Antibody Fv variants against a Nocardia MarR family regulator

The target is a MarR family winged helix-turn-helix transcriptional regulator from Nocardia.

Target sequence: MPLTETQVKVLAALAGLLPTEALTVQQLSSRTGFAASTVRAILGSHSYDGFASGSRRRPVVWRITARGRSLLCAPGYRDFLPYQVTTTNGAKR

Starting Fv, with the heavy chain (HC) and light chain (LC) each numbered sequentially: VH: QVQLVQSGAEVKKPGASVKVSCKAFGYTSKFDPIHWVRQAPGQGLEWVGWILPDRGKTNYAQKFQGRVTMTRDTSISTAYMELSRLRSDDTAVYYCARLQDGDIDDDIWGQGTMVTVSS VL: DIQMTQSPSSVSASVGDRVTIACRASESISGDLNWYQQRPGKAPQLLIYAASNLESGVPSRFSGSGSGTDFTLTINSLQPEDFATYYCQQYNSISFTFGGGTKLEIK

Computed backbone of the complex, before any changes:
């Protein structure tokens, strides 16, 4: 099931974080350049598919899941990562 | 409790530049933009731009493109706004702020910095 | 940048009146709208976020509504302290914009 370029870019922005970091919708909007309403729709889709998870309380913060990381390592999606696919999570190459 | 404290008032001549600082106290996220908003005397609020502390990414209002530069020094939790080629209609109070965006608990404004541009 | 148009630019009203202020965005901003109050000589204060949510400490006589491009701030039973300038501001885009303001004056 292929993701759109915008869906991949939002997920990749989460994948570039340190394990202790998470982003709000507005923080993702600022980082990706997409409107906040677009980011909300994309995150809803990723949450439904199990690629991203939002926190229960405000401010709602988003993280990539292990399933989401595995998806980004697949052929066809690696080119959207800001670094090469590596054994080091979030590390830049 | 987060507090934003700005540098003091500035008086400048047309053609000069001004650099205003904004120091954050308390817990702030490096992922939250620091916004700059100005208000000329008797006029409305005008958004100037923002800077993301973590990587220094900036975004400027079209009106200020080419004249404004925002920077930060994360080691002292300080953001800066520099406005160049000043003219008399740049006279305004300049605020830094962490603006409510639906996700943040509180809207936080600095005390403002008056910049006066006069011959 | 998304243009925000407020109307009216000014309004005269009496204590106890109900006042409605409109804000229109040049394109859809969903519900990503703040309302600010600014009294003369004071910094702006947030009243409403996400189009309809009251900020902590804001009296219940203030309310906001709308979605998409058309938004409304309503003040029921005006009080003397409500005579101020009101601004809408969108945060849907990564480039924020304010409306031109609505000055609420005592009749």
């Amino acid at each position: 099931m292929p993701l759109t370029e915008t869906q991949v870019k939002v997920l990749a922005a989460l994948a570039g974080l340190l394990p202790t970091e998470a982003l709000t919708v507005q923080q993702l909007s600022s980082r990706t350049g997409f409107a906040a309403s677009t980011v909300r729709a994309i995150l809803g889709s990723h949450s439904y598919d199990g690629f991203a998870s939002g926190s229960r309380r405000r401010p709602v913060v988003w993280r990539i899941t292990a399933r989401g990381r595995s998806l980004l390592c697949a052929p066809g999606y690696r080119d959207f990562l800001p670094y090469q696919v590596t054994t080091t999570n979030g590390a830049k190459r | 409790q987060v507090q934003l404290v700005q540098s003091g008032a500035e008086v400048k001549k047309p053609g000069a530049s001004v650099k205003v600082s904004c120091k954050a106290f308390g817990y702030t996220s490096k992922f939250d933009p620091i916004h700059w908003v100005r208000q000329a005397p008797g006029q409305g609020l005008e958004w100037v731009g923002w800077i993301l502390p973590d990587r220094g990414k900036t975004n400027y209002a079209q009106k200020f493109q080419g004249r404004v530069t925002m920077t930060r020094d994360t080691s002292i939790s300080t953001a800066y706004m520099e406005l160049s080629r000043l003219r008399s209609d740049d006279t305004a109070v300049y605020y830094c702020a962490r603006l409510q965006d639906g996700d943040i608990d509180d809207d936080i404004w600095g005390q403002g910095t008056m910049v006066t541009v006069s011959s | 940048d998304i243009q925000m148009t407020q109307s009216p630019s000014s309004v005269s009203a009496s204590v106890g009146d109900r006042v409605t202020i409109a804000c229109r965005a040049s394109e859809s901003i969903s519900g990503d709208l703040n309302w600010y109050q600014q009294r003369p000589g004071k910094a702006p204060q947030l009243l409403i976020y996400a189009a309809s949510n009251l900020e902590s400490g804001v009296p219940s006589r203030f309310s906001g509504s709308g979605s998409g491009t058309d938004f409304t701030l309503t003040i029921n039973s005006l009080q003397p302290e409500d005579f101020a300038t009101y601004y809408c501001q969108q945060y849907n885009s990564i480039s924020f914009t304010f409306g031109g303001g609505t000055k609420l004056e005592i009749k």

All structures and outcomes here come from computed predictions, not from measurements.

Design 1. HC P33H/D54Q lowers predicted affinity relative to the parent sequence (the best so far, initially the starting Fv). In the parent, HC P33 grazes target S30 and HC D54 forms a salt bridge with target R31. The variant cannot be placed reliably on the target. Loss of the charge pair or the bulk of histidine could be responsible.

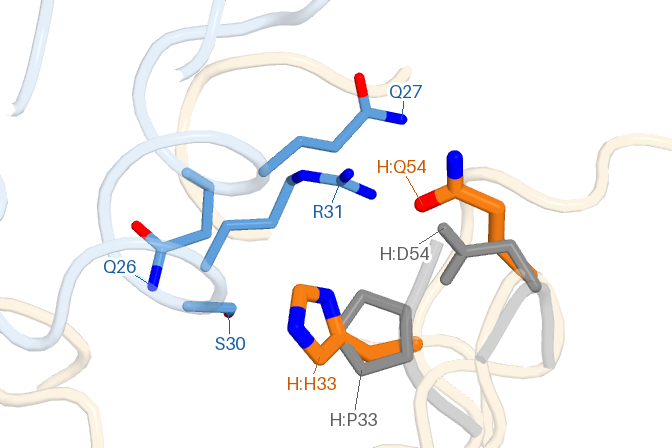
HC P33H/D54Q overlaid on the parent pose, with old side chains in gray, new ones in orange and target Q26, Q27, S30 and R31 in blue. Here and below, any dashes link polar atoms that lie close in one sampled model; some don't hold up in repeat predictions, and the text doesn't count them.

Design 2. With HC D101E/LC I94R, predicted affinity falls. HC D101 originally rests against target Q26, and LC I94 against target G33. The new binding geometry is uncertain. A longer acid or a large cation may fit these close contacts poorly, but the two effects cannot be separated.

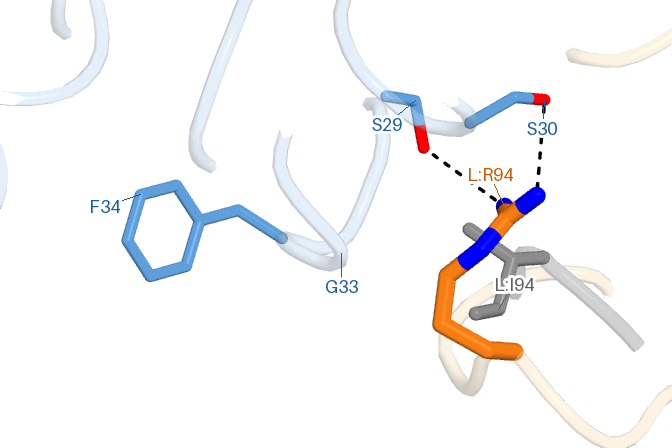
LC I94R beside target S29, S30, G33 and F34.

Design 3. HC D54P reduces predicted affinity. Proline cannot keep the aspartate's salt bridge to target R31, and it also restricts the backbone of CDR-H2. Either effect may matter, although no dependable model of the complex emerges to distinguish them.

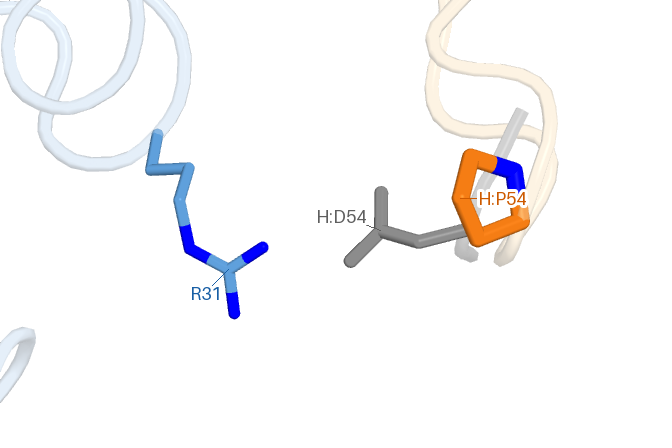
HC D54P overlaid on the parent pose, with target R31.

Design 4. HC S29H leaves predicted affinity about the same. Serine and histidine both make only glancing contact with target Q27, which suggests that neither contributes much to the interface. The change is not carried forward.

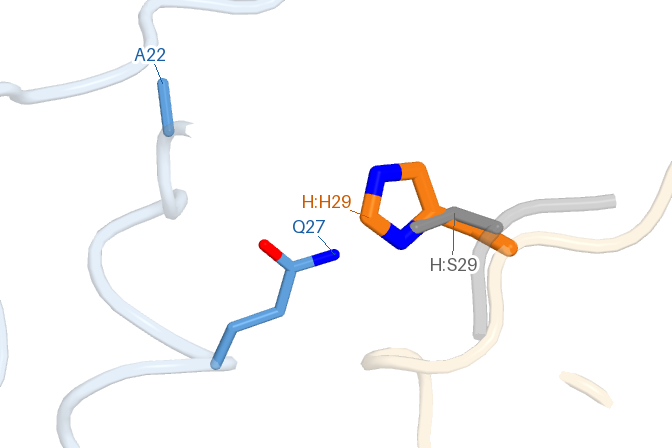
HC S29H with target A22 and Q27.

Design 5. Predicted affinity falls with HC K30Q/D32S. In the parent's CDR-H1, K30 forms a salt bridge with target E21 and D32 hydrogen-bonds to target Q27. The variant's contacts are unresolved, but glutamine lacks the positive charge and serine may be too short to keep the hydrogen bond. Either loss could account for the result.

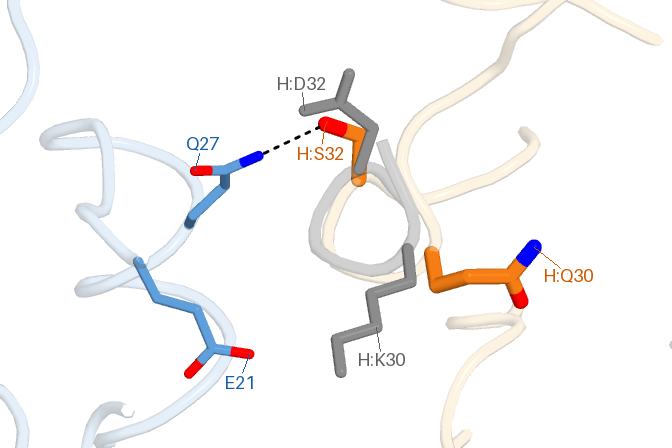
HC K30Q/D32S with target E21 and Q27.

Design 6. HC D105L lowers predicted affinity. This CDR-H3 aspartate has no consistent contact with the target, and the leucine variant has no reliable placement, so the contacts do not explain the decline.

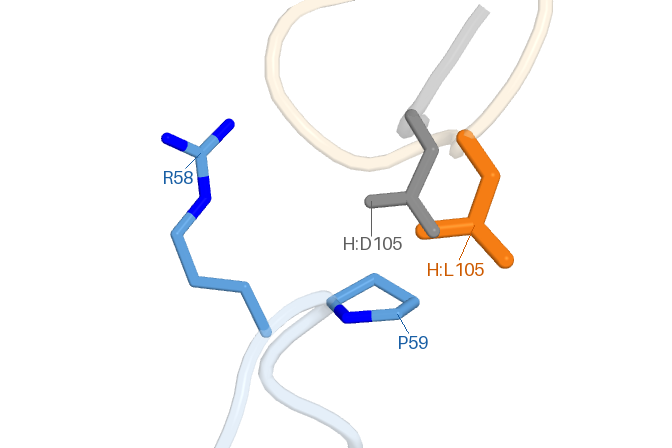
HC D105L with target R58 and P59.

Design 7. For HC W50T, predicted affinity drops. The parent's tryptophan, in CDR-H2, lies against target S30. How the variant sits is unclear, but the much smaller threonine probably cannot cover the surface that the indole ring does.

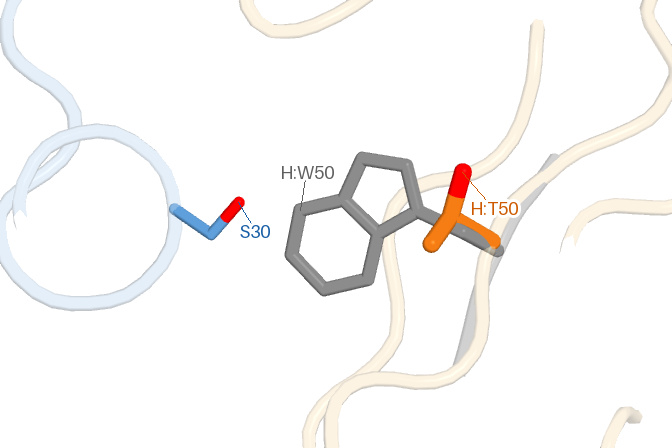
HC W50T overlaid on the parent pose, with target S30.

Design 8. HC D54R brings a fall in predicted affinity. The acid that pairs with target R31 becomes a potentially repulsive cation, and no bound arrangement is modelled with confidence. Glutamine, proline and arginine all remove this negative charge and all appear in lower-ranked designs, consistent with a useful salt bridge.

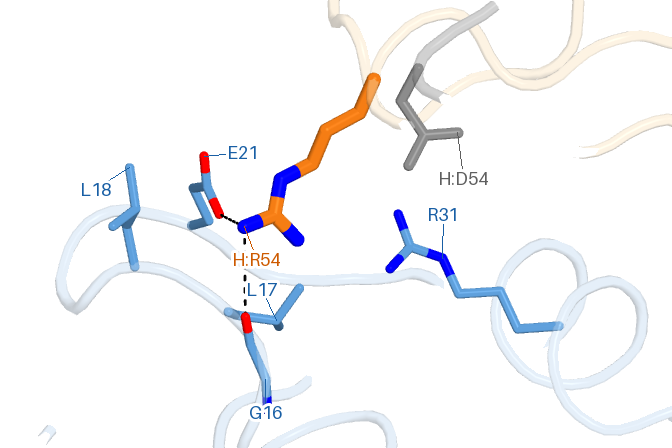
HC D54R with target G16, L17, L18, E21 and R31.

Design 9. Predicted affinity declines with LC N92Q. The parent's asparagine, in CDR-L3, hydrogen-bonds to target S37, while its backbone bonds to the backbone of target A36. Glutamine keeps the amide but adds a methylene, which may spoil this short-range fit. The variant's pose is too uncertain to confirm this.

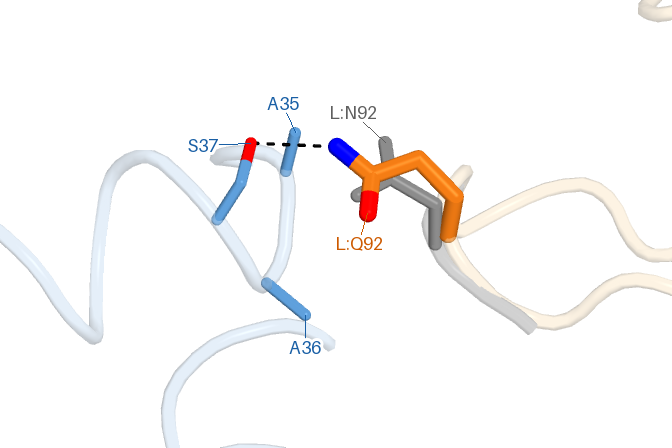
LC N92Q with target A35, A36 and S37.

Design 10. With HC D101F, predicted affinity falls. A small polar residue lying against target Q26 gives way to an aromatic ring, and the complex is no longer well defined. Together with the glutamate in design 2, this suggests that the position has little tolerance for larger side chains.

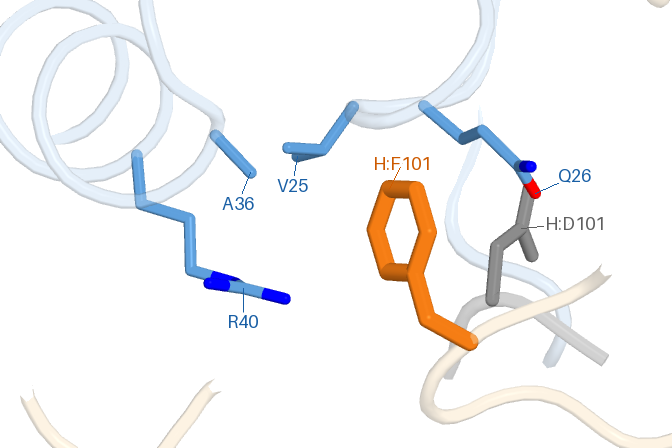
HC D101F with target V25, Q26, A36 and R40.

Design 11. HC K57Q/D105I reduces predicted affinity. In the parent, HC K57 hydrogen-bonds to the backbone of target S30 and R31, whereas HC D105 has no stable partner on the target. The new contacts cannot be assigned. Since a hydrophobic residue at HC 105 is unfavorable by itself in design 6, the lysine change need not be the cause.

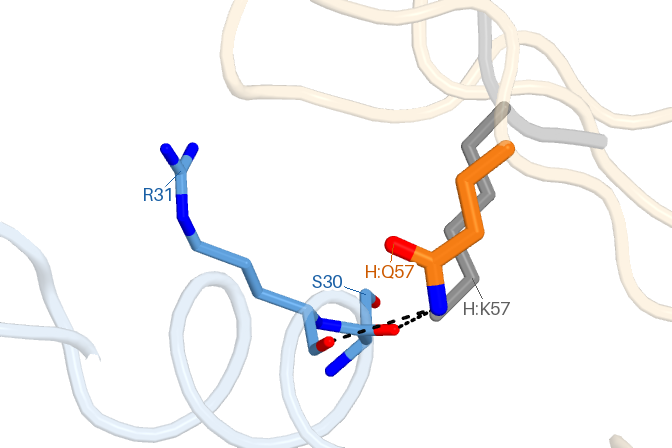
HC K57Q with target S30 and R31.

Design 12. With LC S30D, predicted affinity rises sharply. The serine, in CDR-L1, only brushes target S37, whereas the aspartate sits against it and forms a salt bridge with target R40. That arginine already pairs with LC D32, and its guanidinium group can engage more than one carboxylate, which plausibly explains the large gain. This design becomes the parent sequence.

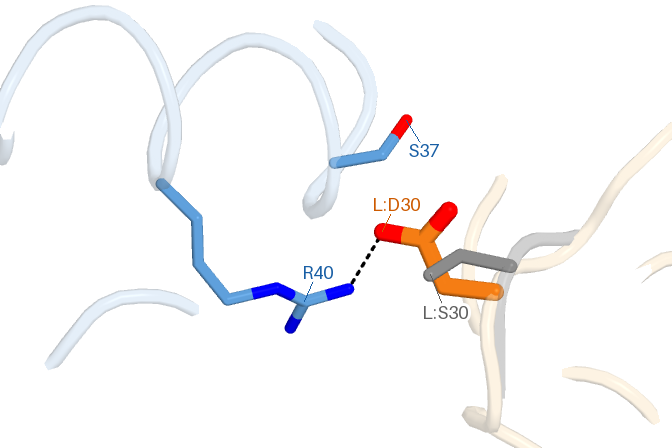
LC S30D with target S37 and R40.

Design 13. HC R55N raises predicted affinity. The binder's arginine holds a positive charge close to target R31, while the neutral asparagine makes only marginal contact there. The benefit probably comes from relieving repulsion next to the HC D54 salt bridge. The change joins LC S30D in the parent sequence.

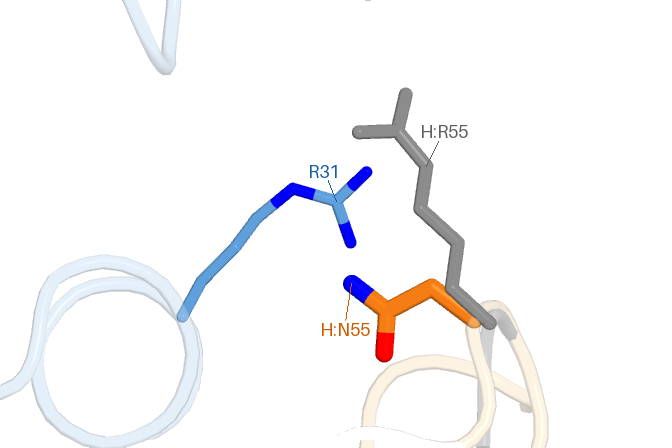
HC R55N with target R31.

Design 14. Predicted affinity falls steeply with LC D32N. The aspartate's salt bridge to target R40 disappears, leaving an asparagine that merely skims target A36, S37 and R40. LC D30 also loses its bridge to that arginine. Because asparagine is nearly the same size as aspartate, charge is the likely requirement, and LC D32 may hold the arginine where LC D30 can reach it. The parent sequence is retained.

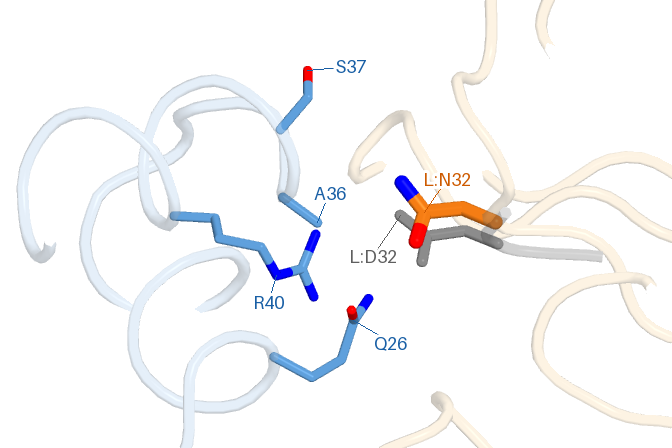
LC D32N with target Q26, A36, S37 and R40.

Design 15. For HC D101N/LC I94P, predicted affinity rises. HC N101 lies against target Q26 as the aspartate does, and LC P94 extends the isoleucine's contact with target G33 to include F34. Elsewhere, HC F31 regains a contact with target L17 seen in the starting Fv, and HC K57 loses its hydrogen bonds to the target backbone. The compact proline ring may suit the target loop, while asparagine preserves a small side chain at HC 101, but neither change is tested alone. Both are carried forward.

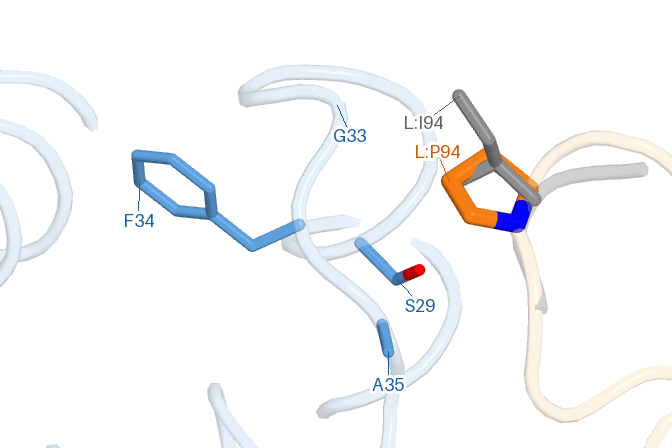
LC I94P with target S29, G33, F34 and A35.

The best design overall is design 15, which carries HC R55N/D101N and LC S30D/I94P. Its predicted affinity is far above that of the starting Fv, and its interface is modelled with confidence.

Final sequence: VH: QVQLVQSGAEVKKPGASVKVSCKAFGYTSKFDPIHWVRQAPGQGLEWVGWILPDNGKTNYAQKFQGRVTMTRDTSISTAYMELSRLRSDDTAVYYCARLQNGDIDDDIWGQGTMVTVSS VL: DIQMTQSPSSVSASVGDRVTIACRASESIDGDLNWYQQRPGKAPQLLIYAASNLESGVPSRFSGSGSGTDFTLTINSLQPEDFATYYCQQYNSPSFTFGGGTKLEIK

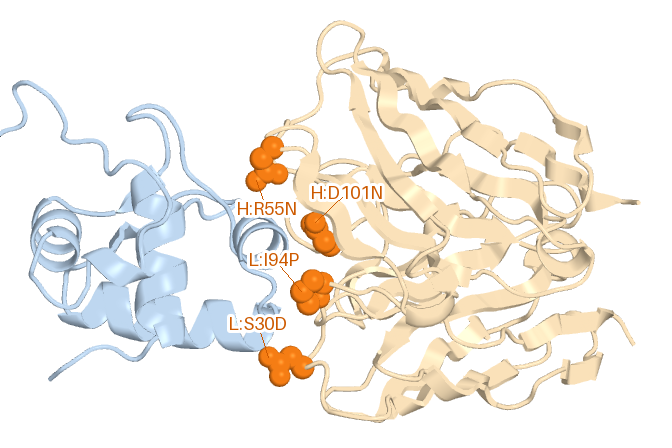
The final complex, with the target in pale blue, the binder in pale orange and side chains that differ from the starting Fv as orange spheres.

The predictions favor a binder that complements the target's exposed charges. Target R40 is best served by aspartates at both LC 30 and LC 32, the positions with the largest effects. Target R31 favors an aspartate at HC 54 and a neutral neighbor, such as asparagine, at HC 55. HC K30 and D32 supply a cation for target E21 and a hydrogen bond for target Q27, although they are tested only together.

Around these polar contacts, the models favor a close steric fit: a large aromatic at HC 50 against target S30, a short polar side chain at HC 101 against target Q26, and asparagine at LC 92 beside target A36 and S37. Proline at LC 94 fits against target G33 and F34, at least in combination with HC N101. HC F31, HC D103 and LC Y91 also line the modelled interface but are never varied. The predictions argue against neutralizing the acids that face target R31 and R40, placing arginine at HC 54 or 55, shrinking HC W50, enlarging HC 101 or LC 92, and making HC 105 hydrophobic, even though it has no steady contact with the target.